Designing a minibinder against a Pseudomonas LuxR family regulator

The surface covered by the binder was a largely hydrophobic helix near the N-terminus of a Pseudomonas LuxR family transcriptional regulator, together with a neighboring polar loop and the helical stretch after it. All structures here were computed, and every statement about binding came from a predicted assessment of the interface, with nothing measured.

Target sequence: MIPRIIIADDHPAILHGCQVVLLNDSSFAKIQATVTSVPELFSALENHECDVLIVDYSMPGADMDGLQMLGVLNRRYPNLPVLVLTGEENLGILRLILEAKVRGIIQKNSDILCLPKAVRTVLRRGIYLNDALKKALAEAPRSTAGETLLSPRELEIVRLLASGKSPEDIAEILHRSIKTVSWGKNSAKRKLGIQSDAQLYQYYASLAKSTVEHAG

Starting binder, a helical protein of 91 residues: DSDAVSAFFRRLFKALNSLSSEETAALSKNSDRVVAIFKLLLRATQAVDADSDKNSLGTLTRAVLKAAPTLDSSDRKILQLFLRLISRSSQ

Predicted complex (target, then binder):
Amino acid sequence: MIPRIIIADDHPAILHGCQVVLLNDSSFAKIQATVTSVPELFSALENHECDVLIVDYSMPGADMDGLQMLGVLNRRYPNLPVLVLTGEENLGILRLILEAKVRGIIQKNSDILCLPKAVRTVLRRGIYLNDALKKALAEAPRSTAGETLLSPRELEIVRLLASGKSPEDIAEILHRSIKTVSWGKNSAKRKLGIQSDAQLYQYYASLAKSTVEHAG
Amino acid sequence: DSDAVSAFFRRLFKALNSLSSEETAALSKNSDRVVAIFKLLLRATQAVDADSDKNSLGTLTRAVLKAAPTLDSSDRKILQLFLRLISRSSQ
């Protein structure tokens, strides 16, 4: 049986690219619908048979997307394998997506050509992750999810770094040694599964925008 | 190898994911042409990947441009837009 696929992304050119990749072998899959919003996605699921859903993590302009959307999908369609399509590169956020019981993650910046492999994997009851993400998840401490795991000192250090303070400035502000500031920064990176300061800044900036549920 | 082809499409999809609302609307008016250009890109880059000594963004771009004379002027404009997006996102 040819798998029936629904694709949701608010960028129509991305939808067209995914279609071309999935339909390069004309007998591989049937595209039931391509939609550009969350309301259209749920309407398509009501009106079409679907064996695999490919859905963008972020679709602005709707009341619901991200982890909230994935929760509703898991509750309403518990047997539907969901592949999340995302431009997100932050490991902590990618870990939260995976913990939402999705059957895989397709990174827009590296994985679109692997869509047929991802679809085959989830149809065989597997989980699709690219090799780099598998390795990163295996190397990161499991307790690195969300800001609720950072100590008050770690969070304060990260906040001050994101505001542009040097480690020396932070040490003076907090009445701590530079070593203590460095350990707090490295502890935050370890807890979040992040390897670079640039990723740490990006994680904190995304929290300020309130783009991720913090119910960890 | 698939690394160069993957980088080519990675740059394209990254740029397409960040288009303005005006740019997105313009491409939506040309859906069939956009699909045709994606098909051309996929075939051209796969052919080069199979036989090249070293694949590069420049080598893949030249292979794609060799197919451009067979396109009508409207299709060629969309292809040129995609190639500009790939080049711009190299930064």

Each design altered the parent sequence, meaning the best one found up to that point. Substitutions always refer to the binder.

Design 1. Glutamate in place of Val5 and histidine in place of Phe38 shifted predicted binding sharply for the worse. Val5 had grazed the target's Leu113, and Phe38, on the binder's third helix, had rested on the target's His16, Gly17 and Val20. The variant could not be placed with confidence. Both substitutions brought polarity to nonpolar contacts, so either could have been responsible.

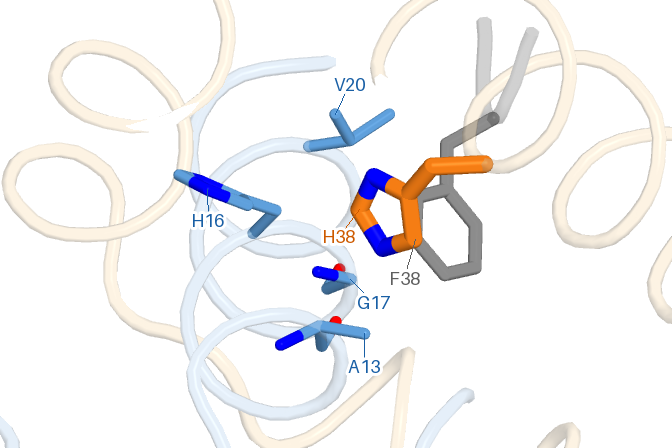
Histidine in place of Phe38, overlaid on the parent's pose near the target's Ala13, His16, Gly17 and Val20, with the old side chain gray, the new one orange and target residues blue. The close-ups each come from a single predicted structure, whose polar contacts are dashed; only those that persist from model to model count as bonds in the text.

Design 2. Arginine in place of Lys39 was modeled next, and it appeared to leave binding essentially unaffected. Both side chains lay against the target's Val20, probably through the hydrocarbon stem they share. The parent sequence was kept.

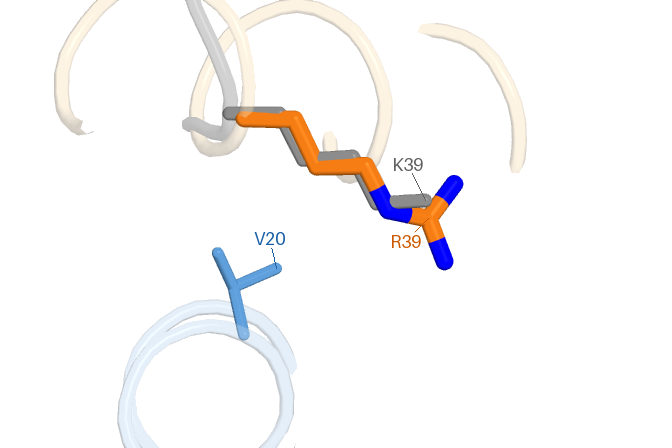
Arginine in place of Lys39, beside the target's Val20.

Design 3. Relative to the parent sequence, lysine in place of Ser18, phenylalanine in place of Leu27 and tryptophan in place of Phe38 did not appreciably alter the predicted association. Position 18 had no lasting target contact in either form. Phe27 settled against the target's Ala13, which leucine had only brushed, and Trp38 added a hydrogen bond to that alanine's backbone. Elsewhere, contacts with the target's Ser110 appeared, while the binder's Asn17 lost its backbone hydrogen bond to the target's His11. Gains and losses may have canceled, and nothing was carried forward.

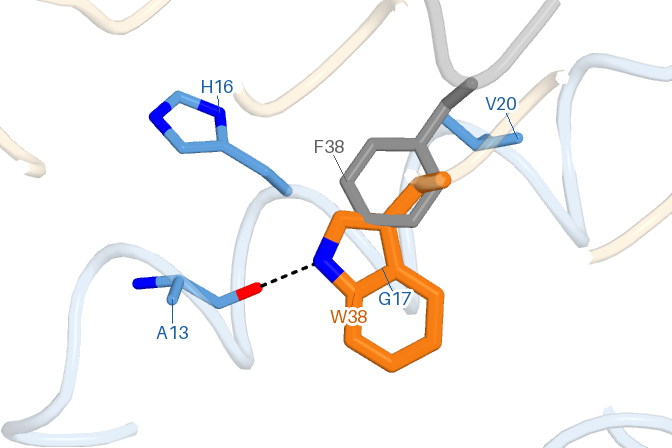
Tryptophan in place of Phe38, with the target's Ala13, His16, Gly17 and Val20.

Design 4. The variant with phenylalanine in place of Leu16 had far weaker predicted binding than the parent sequence. Leu16, on the first helix, had nestled against the target's Ala13, and no reliable complex emerged without it. Since phenylalanine is also hydrophobic, the difficulty was probably one of shape.

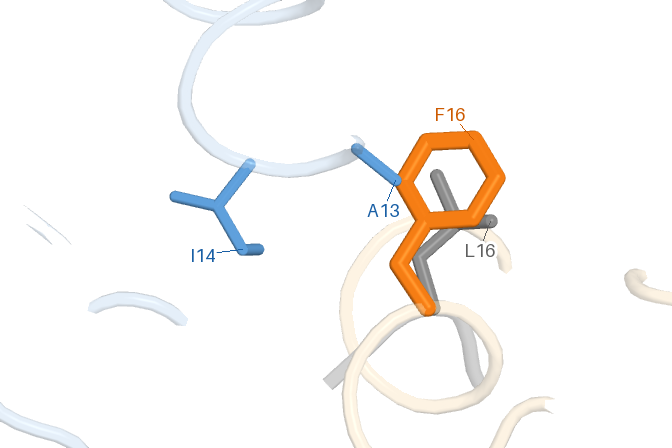
Phenylalanine in place of Leu16, near the target's Ala13 and Ile14.

Design 5. Tyrosine in place of Phe9, methionine in place of Leu16 and alanine in place of Val35 together moved predicted binding strongly in the unfavorable direction. The original residues had touched the target's Leu113, Ala13 and His16, respectively. The variant had no dependable pose, and its failure could not be assigned to any one substitution.

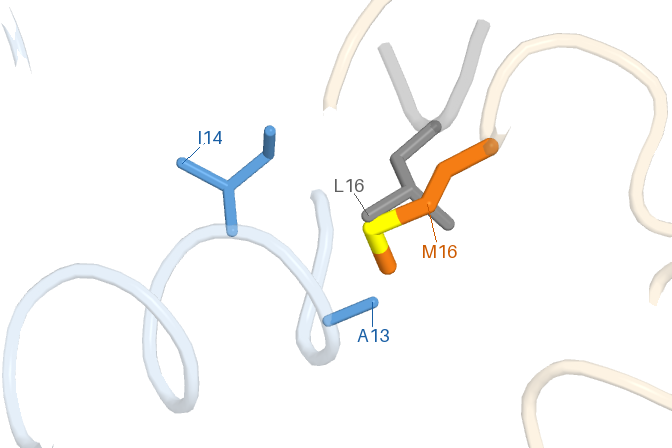
Methionine in place of Leu16, overlaid on the parent's pose near the target's Ala13 and Ile14.

Design 6. Tyrosine in place of Leu16 with phenylalanine in place of Leu42 appeared, when modeled, to impair binding severely. The leucines had met the target's Ala13 and Asn24, respectively, and the new complex was too uncertain to interpret. Every replacement of Leu16 had now accompanied a large loss, suggesting a close fit for its branched side chain, although only phenylalanine was tested alone.

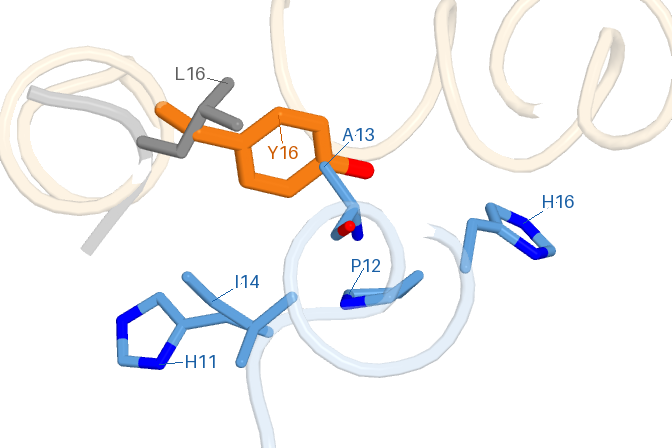
Tyrosine in place of Leu16, overlaid on the parent's pose near the target's His11, Pro12, Ala13, Ile14 and His16.

Design 7. Methionine in place of Asp1 and asparagine in place of Thr24 strengthened the predicted association. Asp1 had made no persistent contact, whereas Met1 reached the target's Leu113, a suitable partner for a nonpolar chain. On the binder's second helix, Asn24 lay against the target's Pro12, which threonine had scarcely reached. Either new contact may have outweighed the loss of a hydrogen bond from the binder's Ser31 to the target's His16. This design became the parent sequence.

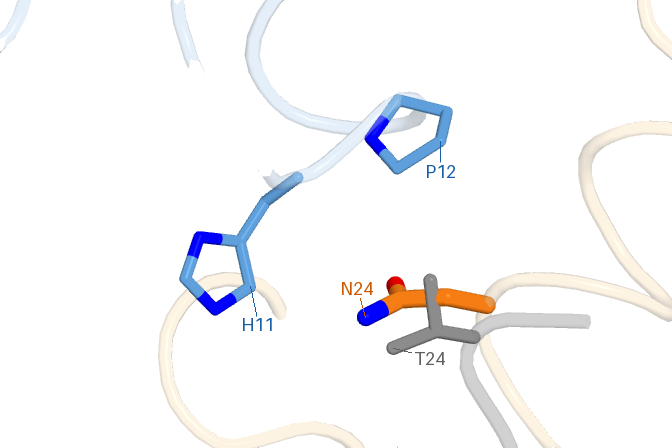
Asparagine in place of Thr24, with the target's His11 and Pro12.

Design 8. With arginine in place of Asn17, computed binding was weaker than that of the parent sequence. The asparagine had hydrogen-bonded to the target's His11 and Lys108, with a backbone bond to His11 as well. Arginine gave these up and leaned on the target's Ile14 instead. A short amide, able both to donate and to accept hydrogen bonds, seemed better matched to this polar site.

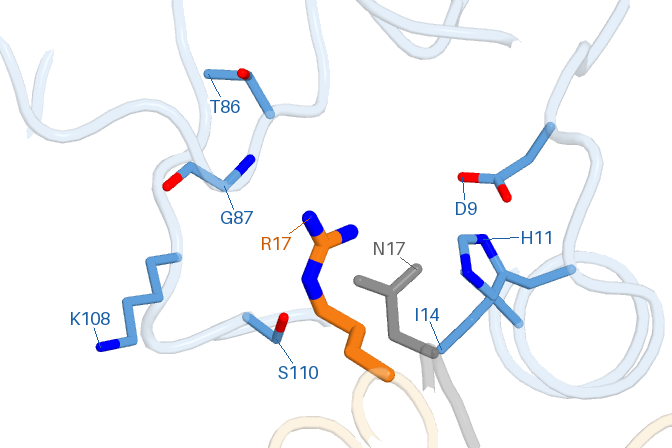
Arginine in place of Asn17, with target residues including His11, Ile14 and Lys108.

Design 9. Introducing leucine in place of Phe9 and glutamate in place of Lys39 shifted predicted binding steeply downward. Leu9 still touched the target's Leu113, but position 39 left the target's Val20 and hydrogen-bonded to its His16. The binder moved, and its Asn17 no longer rested against the target's Lys108. The smaller side chain or the reversed charge could have caused this, and the new hydrogen bond evidently did not compensate.

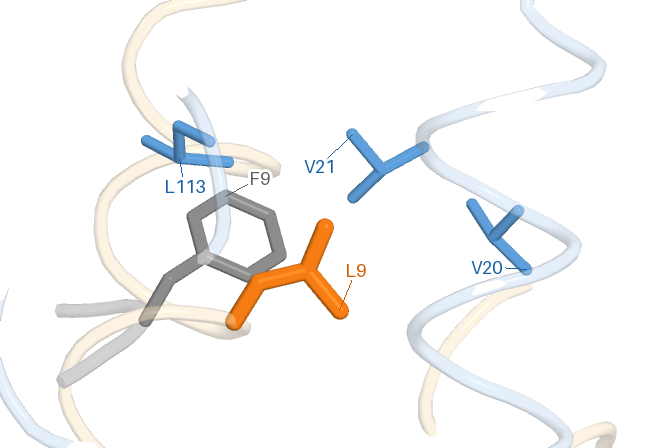
Leucine in place of Phe9, with the target's Val20, Val21 and Leu113.

Design 10. The next model carried tyrosine in place of Phe9, methionine in place of Lys14 and glutamate in place of Gln80, and it appeared to enhance binding. Tyr9 preserved the aromatic contact with the target's Leu113. Lys14 had only skimmed the target's Asn109, but Met14 packed against both Asn109 and Lys108, perhaps because an uncharged chain approaches a lysine more easily. Position 80 stayed out of steady contact. The binder's Leu16, Asn24 and Val34 also gained contacts, with the target's Ile14, His11 and Ala13, respectively. All three substitutions entered the parent sequence, their separate contributions unknown.

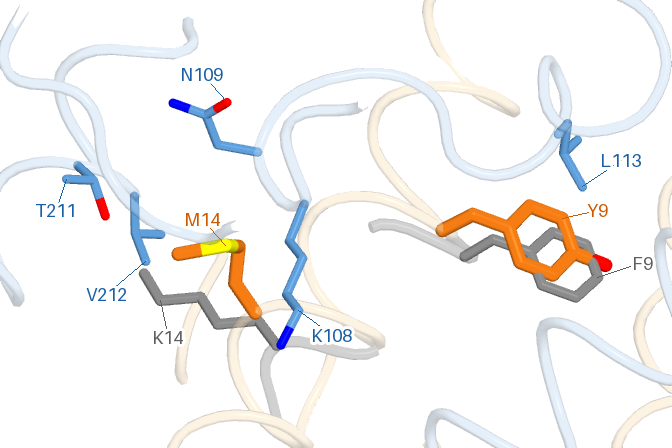
Methionine in place of Lys14 and tyrosine in place of Phe9, with target residues including Lys108, Asn109 and Leu113.

Design 11. Compared with the parent sequence, leucine in place of Arg10 and alanine in place of Ser28 greatly weakened the predicted association. Leu10 kept the contact with the target's Asn109 and added Ser110, while position 28 remained on the target's Pro12. However, the binder's Met14, Asn24 and Phe38 lost touch with the target's Lys108, His11 and Ala13, respectively. Leucine may have suited the polar loop poorly, but neither substitution was isolated.

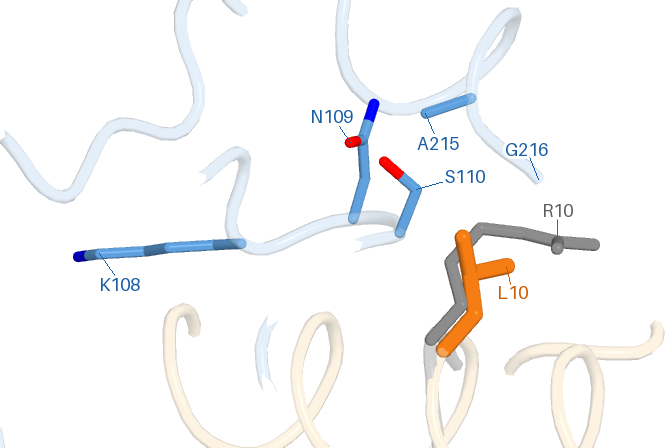
Leucine in place of Arg10, with target residues including Lys108, Asn109 and Ser110.

Design 12. Arginine in place of Asn17, now in the newer parent sequence, gave far weaker predicted binding. It kept the backbone hydrogen bond to the target's His11 but lost the other bonds to His11 and Lys108, and it put a positive charge close to that lysine. The contacts recently gained by the binder's Asn24 and Val34 disappeared too. Lost hydrogen bonding was common to both arginine variants, and repulsion probably added to the cost here.

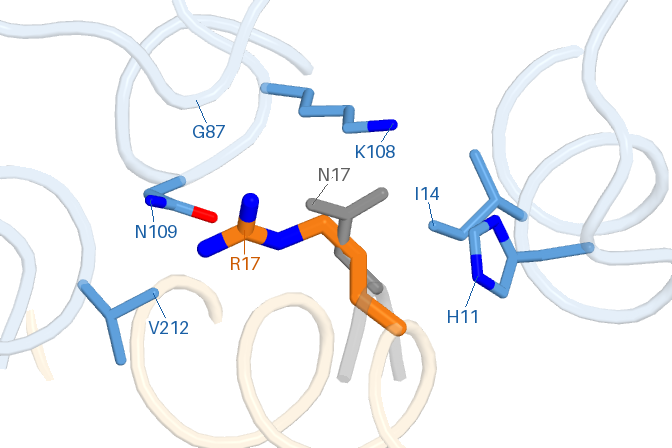
Arginine in place of Asn17, with target residues including His11, Ile14, Lys108 and Asn109.

Design 13. Tryptophan in place of Ser28 brought a large unfavorable shift in predicted binding. Both residues touched the target's Pro12, and the only contact lost was between the binder's Met14 and the target's Lys108. The bulky ring may have disturbed how the binder sat, but the contacts did not explain so large an effect.

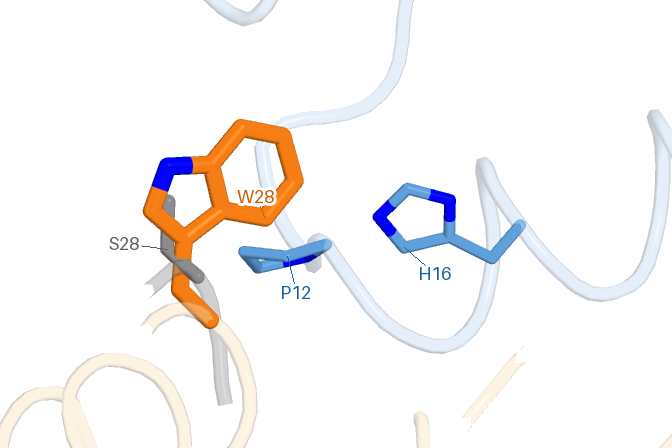
Tryptophan in place of Ser28, near the target's Pro12 and His16.

Design 14. Valine in place of Tyr9 appeared in the model to impair binding drastically. Tyrosine had covered the target's Leu113, and with valine no trustworthy pose was found. Taken with design 9, this suggested that the contact needed the reach and broad face of an aromatic ring.

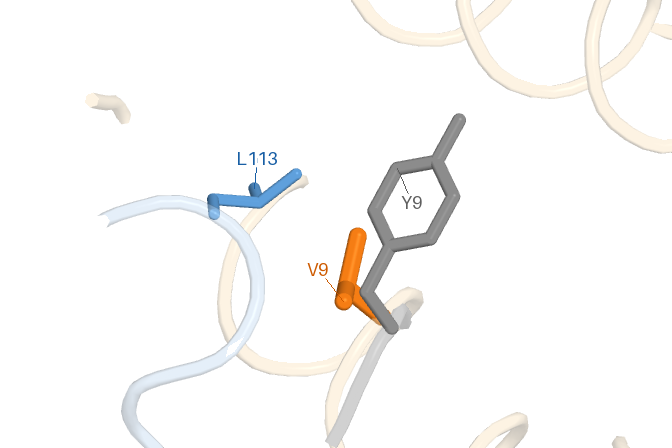
Valine in place of Tyr9, beside the target's Leu113.

Design 15. Relative to the parent sequence, glutamine in place of Leu19, threonine in place of Val34 and glutamine in place of Leu42 weakened the predicted association by a wide margin. Leu19 had lightly touched the target's His11, Val34 had met its Ala13 and His16, and Leu42 its Asn24. No convincing complex remained. Making all three positions polar could have harmed either the interface or the binder's own fold.

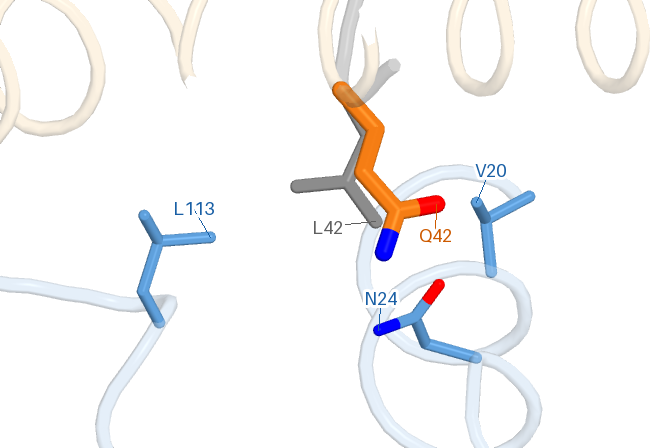
Glutamine in place of Leu42, overlaid on the parent's pose near the target's Val20, Asn24 and Leu113.

Design 16. The variant with tryptophan in place of Phe38 as its only substitution had stronger predicted binding than the parent sequence. Trp38 retained the contacts with the target's His16, Gly17 and Val20, reached its Ile112, and hydrogen-bonded to the backbone of its Ala13. Glycine leaves room for a broad ring, and the indole NH offers a donor that phenylalanine lacks. The binder's Ser6 also gained a hydrogen bond to the target's Asp111, though its Phe13 and Met14 each lost a packing contact. The substitution was kept. In design 3, its benefit may have been masked by the accompanying substitutions or the different parent.

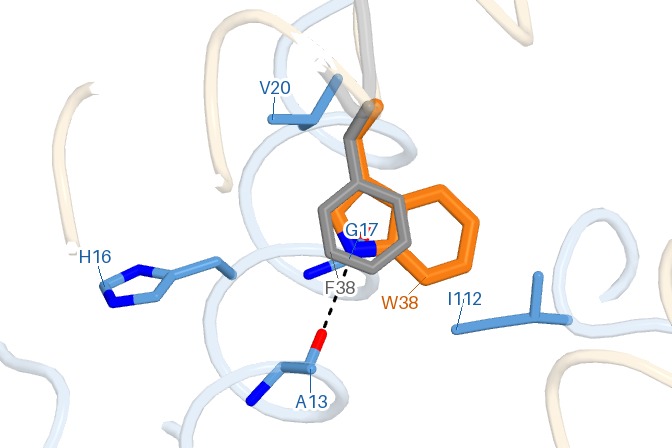
Tryptophan in place of Phe38, with the target's Ala13, His16, Gly17, Val20 and Ile112.

Design 16 was the best overall, with a confidently modeled interface and far better predicted binding than the start. It had acquired Met1, Tyr9, Met14, Asn24, Trp38 and Glu80.

Final sequence: MSDAVSAFYRRLFMALNSLSSEENAALSKNSDRVVAIWKLLLRATQAVDADSDKNSLGTLTRAVLKAAPTLDSSDRKILELFLRLISRSSQ

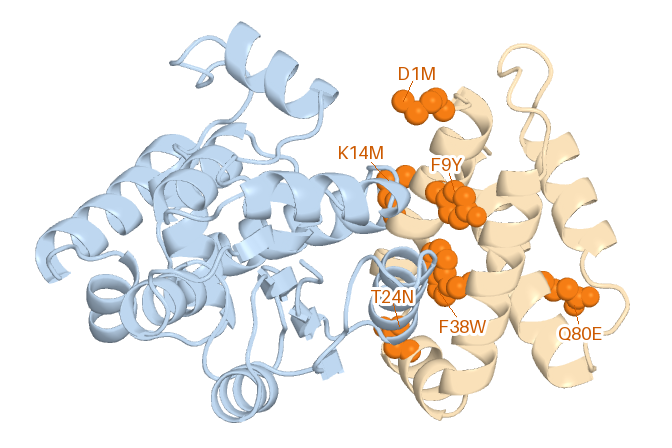
The final complex, with the target pale blue, the binder pale orange and the side chains that differ from the start shown as orange spheres.

The predictions favored aromatic side chains at two binder positions: tryptophan at 38, over the target's Gly17, and tyrosine or phenylalanine at 9, against its Leu113. Between these sites, the binder's Phe13 touched the target's Ile14 and Ile112, though it was never varied. Leucine was preferred at 16, against the target's Ala13 and Ile14, and asparagine at 17, for hydrogen bonds to its His11 and Lys108. Methionine at 14 and asparagine at 24 belonged to improved designs but were never tested alone, and lysine and arginine served about equally at 39.

The predictions argued against a small side chain at 9, an aromatic ring at 16, arginine at 17 and tryptophan at 28. Less certainly, because the substitutions came in groups, they also disfavored leucine at 10, an acid at 39, and polar replacements for the hydrophobic residues at 34, 38 and 42.